# Substitutions in a minibinder directed at ribosome-binding factor A

The target is ribosome-binding factor A from candidate division TM6 bacterium RIFCSPHIGHO2_12_FULL_32_22: MSFSRLSDIKRNQKESLIFRVISDLYLQASLEDKNLIGLIPTRASLSSDKSKCFIMFYDPDGLEAFKKKLEILKLYKPSIRAALAKKIKSRYVPDLAFKFDEQFEKEQKIHEILDKVKKEDKF

The starting design is a two-helix minibinder of 63 residues: QKIEILRELSRFFFKEYIKEQSKVQEEFRKSGPNSKLLKKYIKLYNKFMKRFIKVQELINELQ

Structure prediction before any mutation:
Amino acid sequence: MSFSRLSDIKRNQKESLIFRVISDLYLQASLEDKNLIGLIPTRASLSSDKSKCFIMFYDPDGLEAFKKKLEILKLYKPSIRAALAKKIKSRYVPDLAFKFDEQFEKEQKIHEILDKVKKEDKF
Amino acid sequence: QKIEILRELSRFFFKEYIKEQSKVQEEFRKSGPNSKLLKKYIKLYNKFMKRFIKVQELINELQ
Repeated sequence: MSFSRLSDIKRNQKESLIFRVISDLYLQASLEDKNLIGLIPTRASLSSDKSKCFIMFYDPDGLEAFKKKLEILKLYKPSIRAALAKKIKSRYVPDLAFKFDEQFEKEQKIHEILDKVKKEDKF
Repeated sequence: QKIEILRELSRFFFKEYIKEQSKVQEEFRKSGPNSKLLKKYIKLYNKFMKRFIKVQELINELQ
């Protein structure tokens, strides 16, 4: 395993921790504000210098529905970042950006197609 | 192949994580914060989320 691979594993572990914490914080916010219900956190991605973290969401009702909930979610962003800071015990807490997970949506459609093909006798 | 099996497992845990998230939200609205059933759904939500995360880490290590 190369040094580059070890660095990737370490980055992925940090992204996983952030994702876990943010998913819990989103759930809590959605209990307090039902206008946030319908979002599904899918992953967290750190920028190369780790100064910014993109939190990806899927919305089964599509991009326009996500955009409406995003305006509400932005109001919670300072509270979410502050709570994240307490939980990850790091001197450097990334800025958060909330994004729609277009790749996840595409993958869902692909798996539906593959499931239909699997039911056929021959590929 | 090992990585495709992990991807299928990831999709399963993710679907369960979504389902439990919805159950937590619905149960809280219906019954409030002190529901025994709410506590059960939160435990399941956390379990499936952690398993999803772990499988994703394994997939990334193989690539």

The binder's first helix lies against target strand residues I40, P41 and T42, reaching F104 and H111 on one side and L27 and L31 on the other. Its second helix follows the target helix bearing S16, F19, R20 and S23. All structures and binding effects are computed rather than measured, and may be mistaken. Substitutions always refer to the binder, and each variant derives from the parent sequence, the best design at that point.

## 1. F28V+Y45I+F52I+N60S

Relative to the parent sequence, this variant is predicted to bind far worse. The isoleucines lose the contacts their aromatic predecessors make with target F19, S23 and L27, while V28 shifts from target L31 to K34 and I37. A new hydrogen bond from S60 to target N12 apparently cannot offset the lost packing. The starting design is retained.

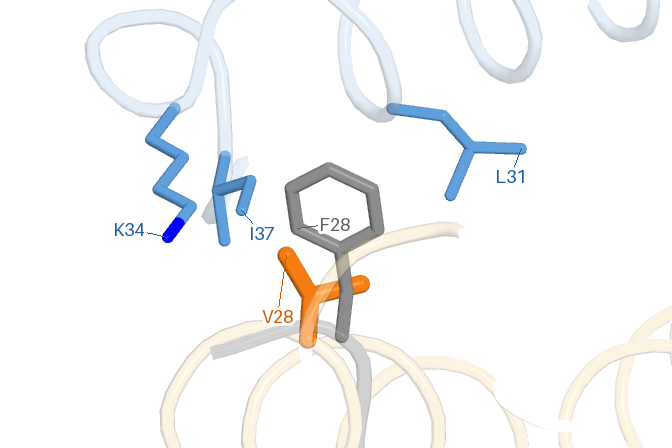
F28V near target L31, K34 and I37, with the old binder laid onto the new pose (old side chain gray, new orange, target blue). Here and below, any dashes link polar atoms that lie close in one sampled model; the description keeps to bonds found in a majority of the models.

## 2. N60F

With N60F, the binder ends up with better predicted binding. Whereas asparagine only grazes target N12, phenylalanine packs against D8, I9 and N12, and its backbone hydrogen-bonds to target R5. The ring probably helps by burying more of the target helix. N60F is carried forward.

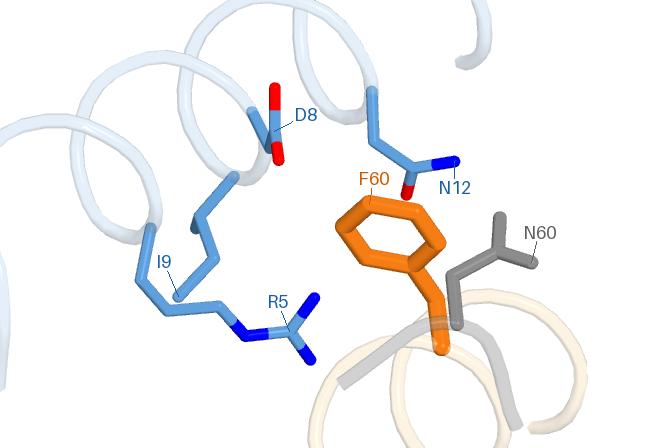
N60F beside target R5, D8, I9 and N12.

## 3. I18A+R29Q+M49L+F52Y

Carrying these substitutions, the binder is now expected to bind more readily. L49 contacts target F19 and S23 as well as R20, methionine's only partner. Y52 keeps the ring against target F19 and adds packing and a backbone hydrogen bond at target T42. A18 still meets target I40, and position 29 remains peripheral. Binder F14 and Y17 also gain contacts with target Y58 and I40, respectively. A closer fit plausibly explains the gain, although no substitution is isolated. All four join the parent sequence.

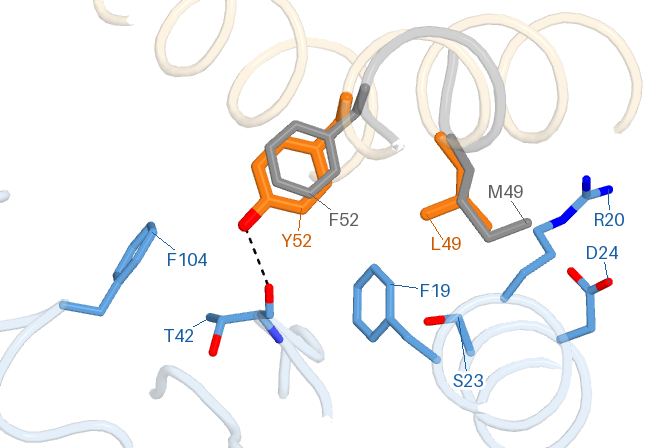
M49L+F52Y among target F19, R20, S23 and T42.

## 4. K40I+Y52F+E61I+L62A

Compared with the parent sequence, predicted binding is about the same. F52 gives up target T42 but keeps F19, and the bond from position 61 to target R5 survives because it uses the binder's backbone. Positions 40 and 62 have little or no target contact. Nothing is carried forward.

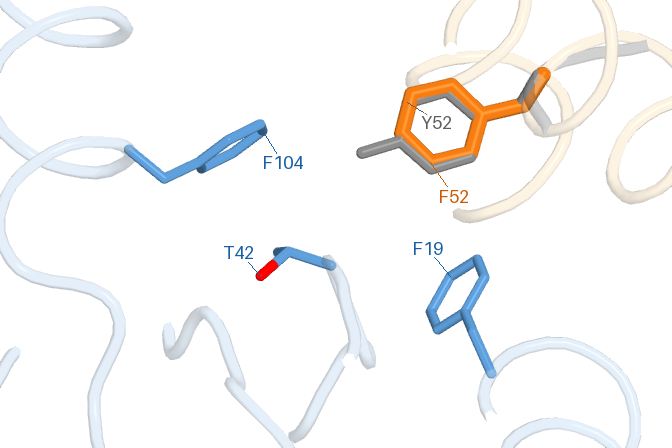
Y52F near target F19, T42 and F104.

## 5. E8A+F28Y+I42L+K50D

As for this combination, the binder is modelled to bind about as well as before. D50 replaces lysine's packing against target R20 with a salt bridge, Y28 keeps target L31, and positions 8 and 42 make little or no contact. Binder V24 and L49 lose target L31 and S23, respectively, perhaps cancelling any electrostatic gain. The parent sequence stands.

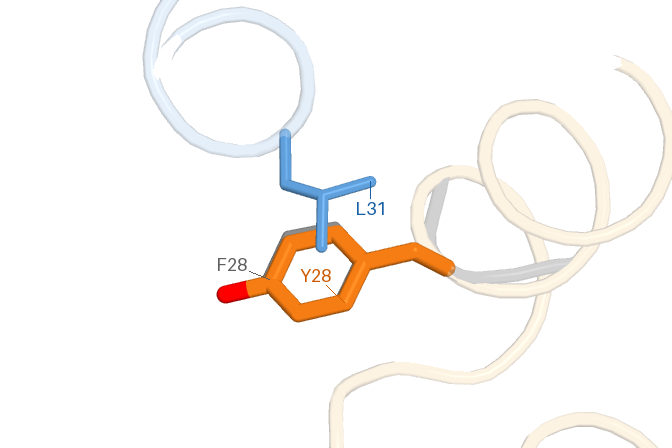
F28Y beside target L31.

## 6. N46F

Bearing N46F, the binder is predicted to bind as before. A hydrogen bond to target R20 gives way to packing against target D24, apparently an even exchange. Asparagine is retained.

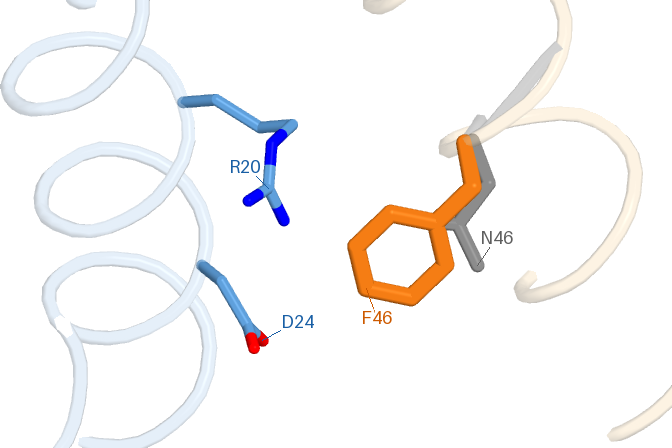
N46F near target R20 and D24.

## 7. R11H+F14Y+Y17M+I53Y

Against the parent sequence, computed binding is far worse. H11 loses arginine's hydrogen bond to target H111, and M17, lacking a hydroxyl, loses the bond to the target P41 backbone. Y14 no longer reaches target Y58, whereas Y53 still contacts target F19 and R20. The damage may therefore lie mainly along the first helix. The variant is discarded.

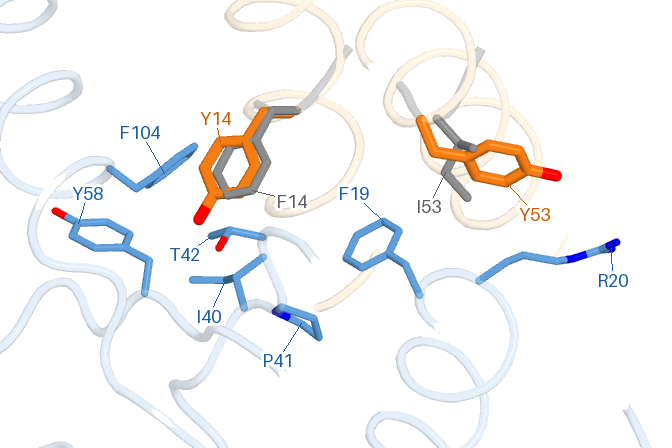
F14Y+I53Y with target F19, R20, I40, T42, Y58 and F104.

## 8. L38G+N46Q+K50D+L62A

With these substitutions, predicted binding ends up roughly unchanged. Target R20 loses its hydrogen bond from position 46 but gains a salt bridge from D50, and the two may balance. Positions 38 and 62 remain outside or at the edge of the interface. None is adopted.

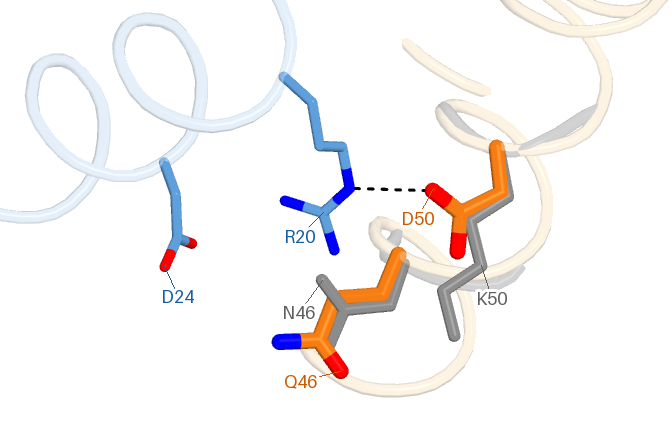
N46Q+K50D beside target R20 and D24.

## 9. I5T+F28Y+Y45F+V55T

So modified, the binder is expected to bind as before. F45 loses tyrosine's hydrogen bonds to target D24 and the S23 backbone but still rests on target L27, suggesting that the hydroxyl is dispensable. Y28 keeps target L31, and neither threonine makes lasting contact. The parent sequence is kept.

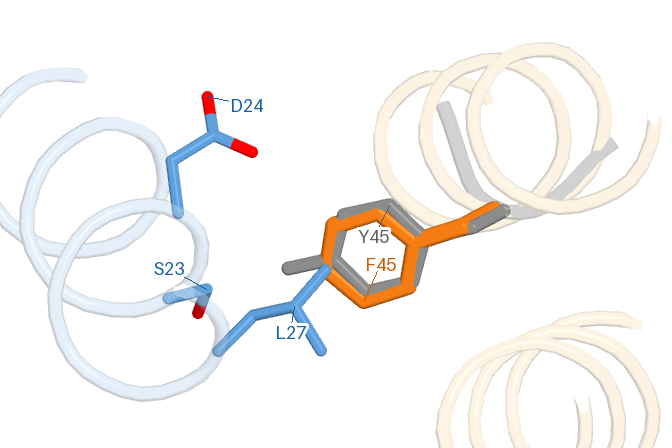
Y45F near target S23, D24 and L27.

## 10. K50E

Relative to the parent sequence, K50E is predicted to bind about the same. Glutamate preserves the packing against target R20 and adds a salt bridge. The lack of benefit may reflect the cost of stripping water from the paired charges. Lysine stays.

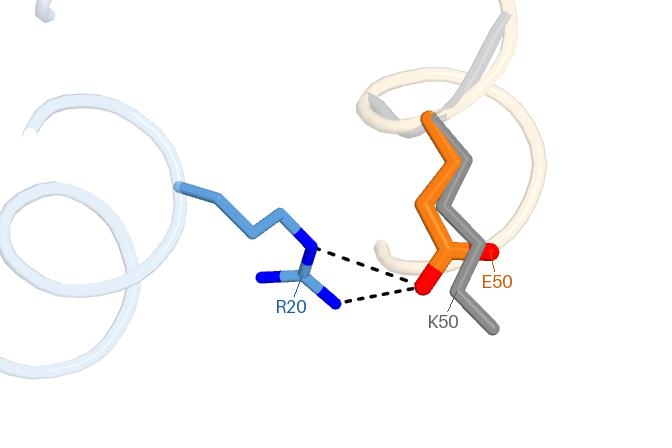
K50E beside target R20.

## 11. F14N+Q21V+N46G+E61Q

As for this variant, predicted binding ends up far worse, and it is dropped. No reliable bound structure emerges, so only the former contacts can be interpreted. Asparagine removes a ring that lies against target I40, T42, Y58 and F104. Valine cannot reproduce glutamine's side-chain hydrogen bonding at the target L39 backbone, and glycine offers target R20 no side chain.

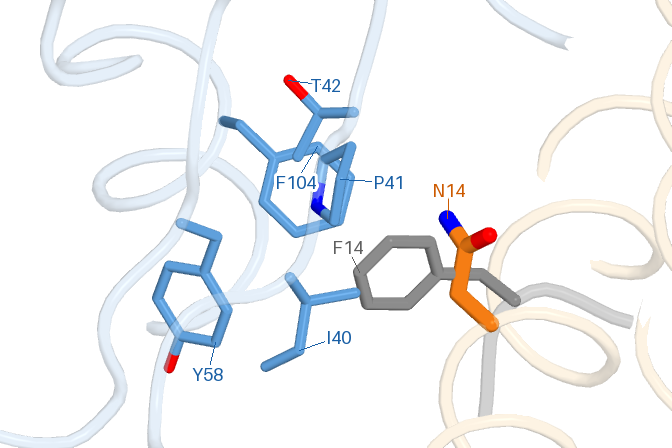
F14N laid onto the parent's pose, near target I40, T42, Y58 and F104.

## 12. E61I

Carrying E61I alone, the binder is computed to bind as before. Its backbone hydrogen bond to target R5 persists, consistent with a contact that needs no particular side chain. Glutamate is retained.

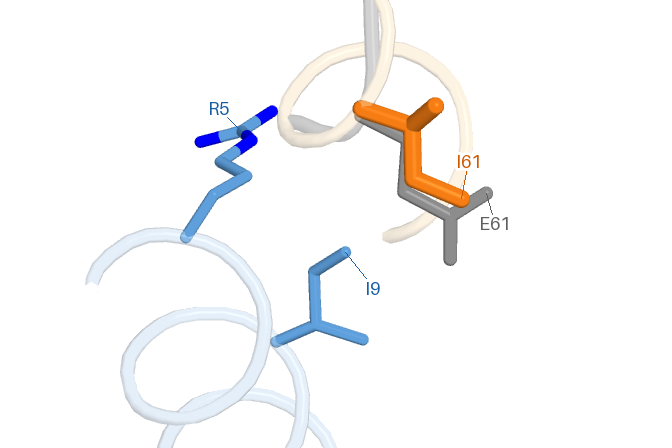
E61I near target R5 and I9.

## 13. E57Q

Compared with the parent sequence, E57Q has about the same predicted affinity. The amide packs against target S16 and hydrogen-bonds to it just as the carboxylate does, so the charge seems unnecessary. The substitution is not adopted.

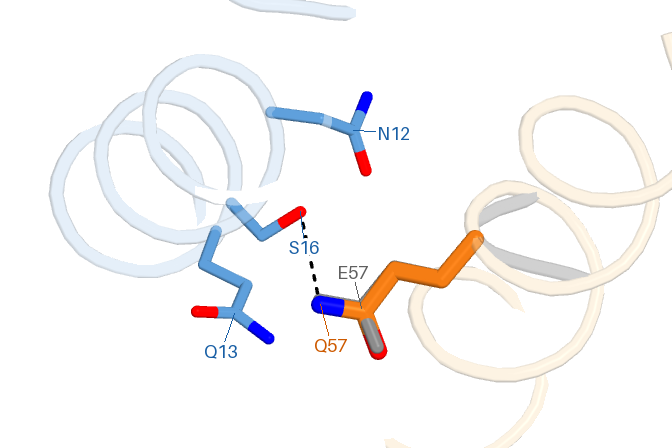
E57Q beside target N12, Q13 and S16.

## 14. Y17T+Y45V+I53W+E61V

With this set, the binder ends up far worse in predicted binding and cannot be placed reliably. Threonine and valine are probably too short to replace the tyrosines, which reach target I40 and P41 from position 17 and target S23, D24 and L27 from position 45. Tryptophan may also crowd target F19 and R20. The parent sequence stands.

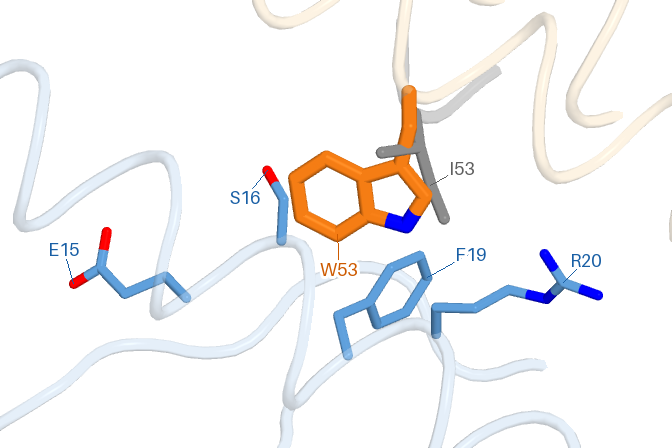
I53W laid onto the parent's pose, near target S16, F19 and R20.

## 15. F28Y+F48Y+Y52F+V55T

Given these substitutions, the binder is expected to bind as before. F52 again keeps target F19 while losing T42, reinforcing the inference that this hydrogen bond is optional. Y28 retains target L31, and positions 48 and 55 make no consistent contact. None is carried forward.

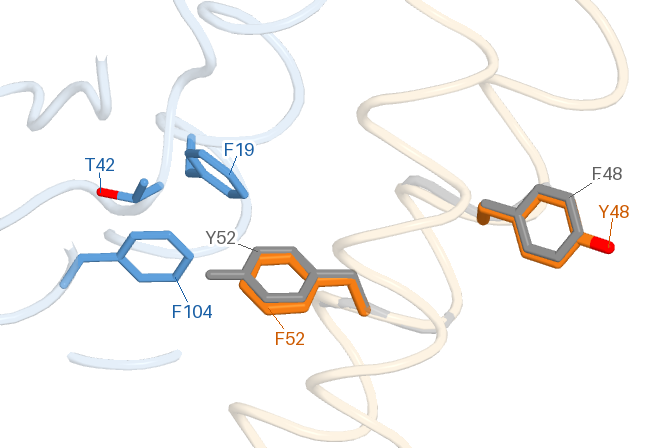
F48Y+Y52F with target F19, T42 and F104.

## 16. F14Y+V24F+E61D+Q63W

Relative to the parent sequence, predicted binding is far worse, with no dependable model of the complex. V24 normally fits against target L27 and L31, where phenylalanine may be too large, and Y14 brings a hydroxyl to a largely nonpolar patch. Both explanations are conjectural, and the changes near target R5 cannot be excluded. The variant is discarded.

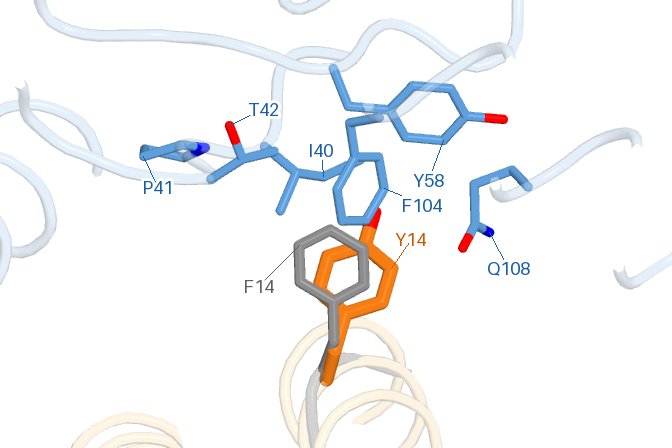
F14Y laid onto the parent's pose, near target I40, T42, Y58 and F104.

## 17. F14Y+F28V+I53D+L62W

As for this combination, modelled binding ends up far worse. Y14 loses target T42 and Y58, V28 still touches target L31, and W62 makes no stable contact. D53 gains a hydrogen bond to target S16 and a salt bridge with R20, but places a charge against target F19. That burial and the lost packing are both plausible costs. Nothing is adopted.

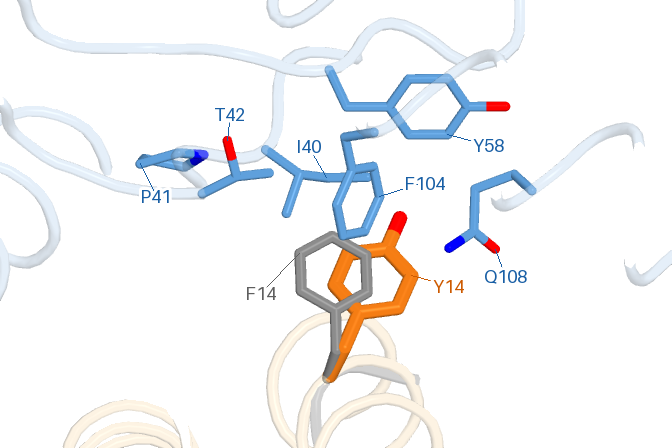
F14Y among target I40, T42, Y58 and F104.

## 18. V24W+Q25Y+Y45M+N46E

Thus substituted, the binder is predicted to bind far less readily, and its position on the target is uncertain. Large rings at 24 and 25 may crowd target L27, L31 and I37 and disrupt glutamine's hydrogen bond to target S30. Methionine also removes the ring lying on target L27. The parent sequence is kept.

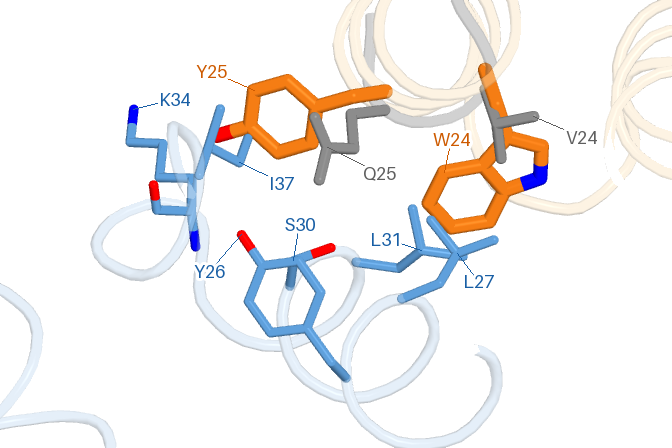
V24W+Q25Y laid onto the parent's pose, near target L27, S30, L31 and I37.

## 19. F14Q+N46D+K50D+Y52L

Against the parent sequence, predicted binding is about the same. Q14 retains only target F104, and L52 merely brushes target F19. Both aspartates form salt bridges with target R20, although D46 approaches the like-charged target D24. These bridges might compensate, but the contacts do not readily explain why so much lost packing is tolerated. The variant is not adopted.

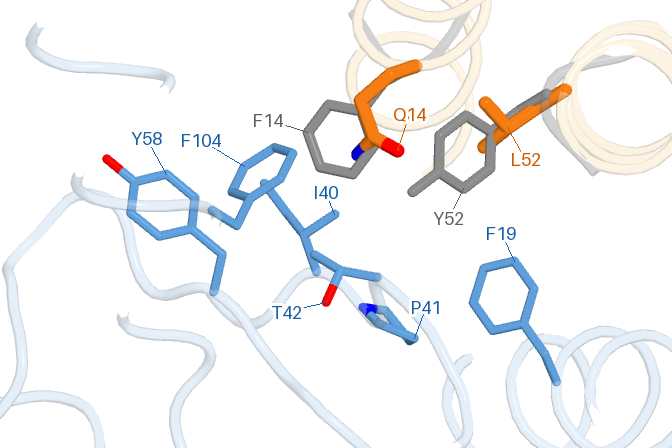
F14Q+Y52L with target F19, I40, T42, Y58 and F104.

## The resulting design and the target's preferences

The best design is variant 3: QKIEILRELSRFFFKEYAKEQSKVQEEFQKSGPNSKLLKKYIKLYNKFLKRYIKVQELIFELQ

It carries I18A+R29Q+M49L+F52Y+N60F, has a confidently modelled interface, and is predicted to bind far better than the starting design.

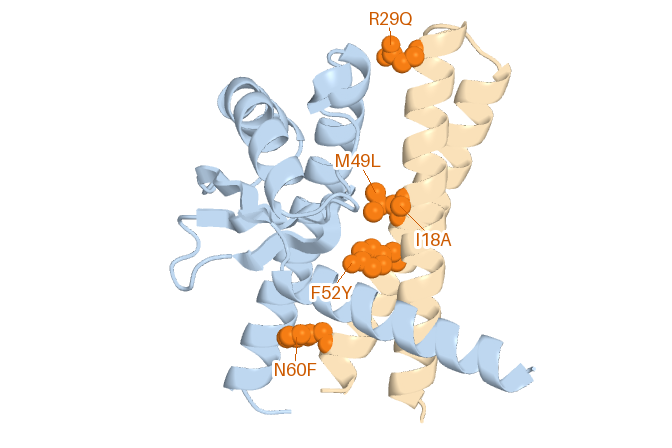
The final complex, with the target pale blue, the binder pale orange and side chains differing from the start as orange spheres.

The predictions favor extended hydrophobic packing by the binder's second helix. Phenylalanine at 60, against target D8, I9 and N12, is the only individually isolated improvement. L49, Y52 and I53 surround target F19, and an aromatic ring at 45 covers target L27. The hydroxyls at 45 and 52 appear optional, as does the charge at 57, and added salt bridges to target R20 bring no clear gain.

On the first helix, the favored arrangement places F14 against target I40, Y58 and F104, and compact A18 and V24 against nonpolar surface. Y17 and Q21 hydrogen-bond to the target backbone, while R11 and Q25 bond to target H111 and S30. The predictions argue against replacing Y17 or I53, removing the ring at 45, enlarging 24 and 25, or placing valine at 28 or tyrosine at 14, although glutamine at 14 is tolerated in one combination. Because these cautions come from combined substitutions, they identify risks without establishing individual causes.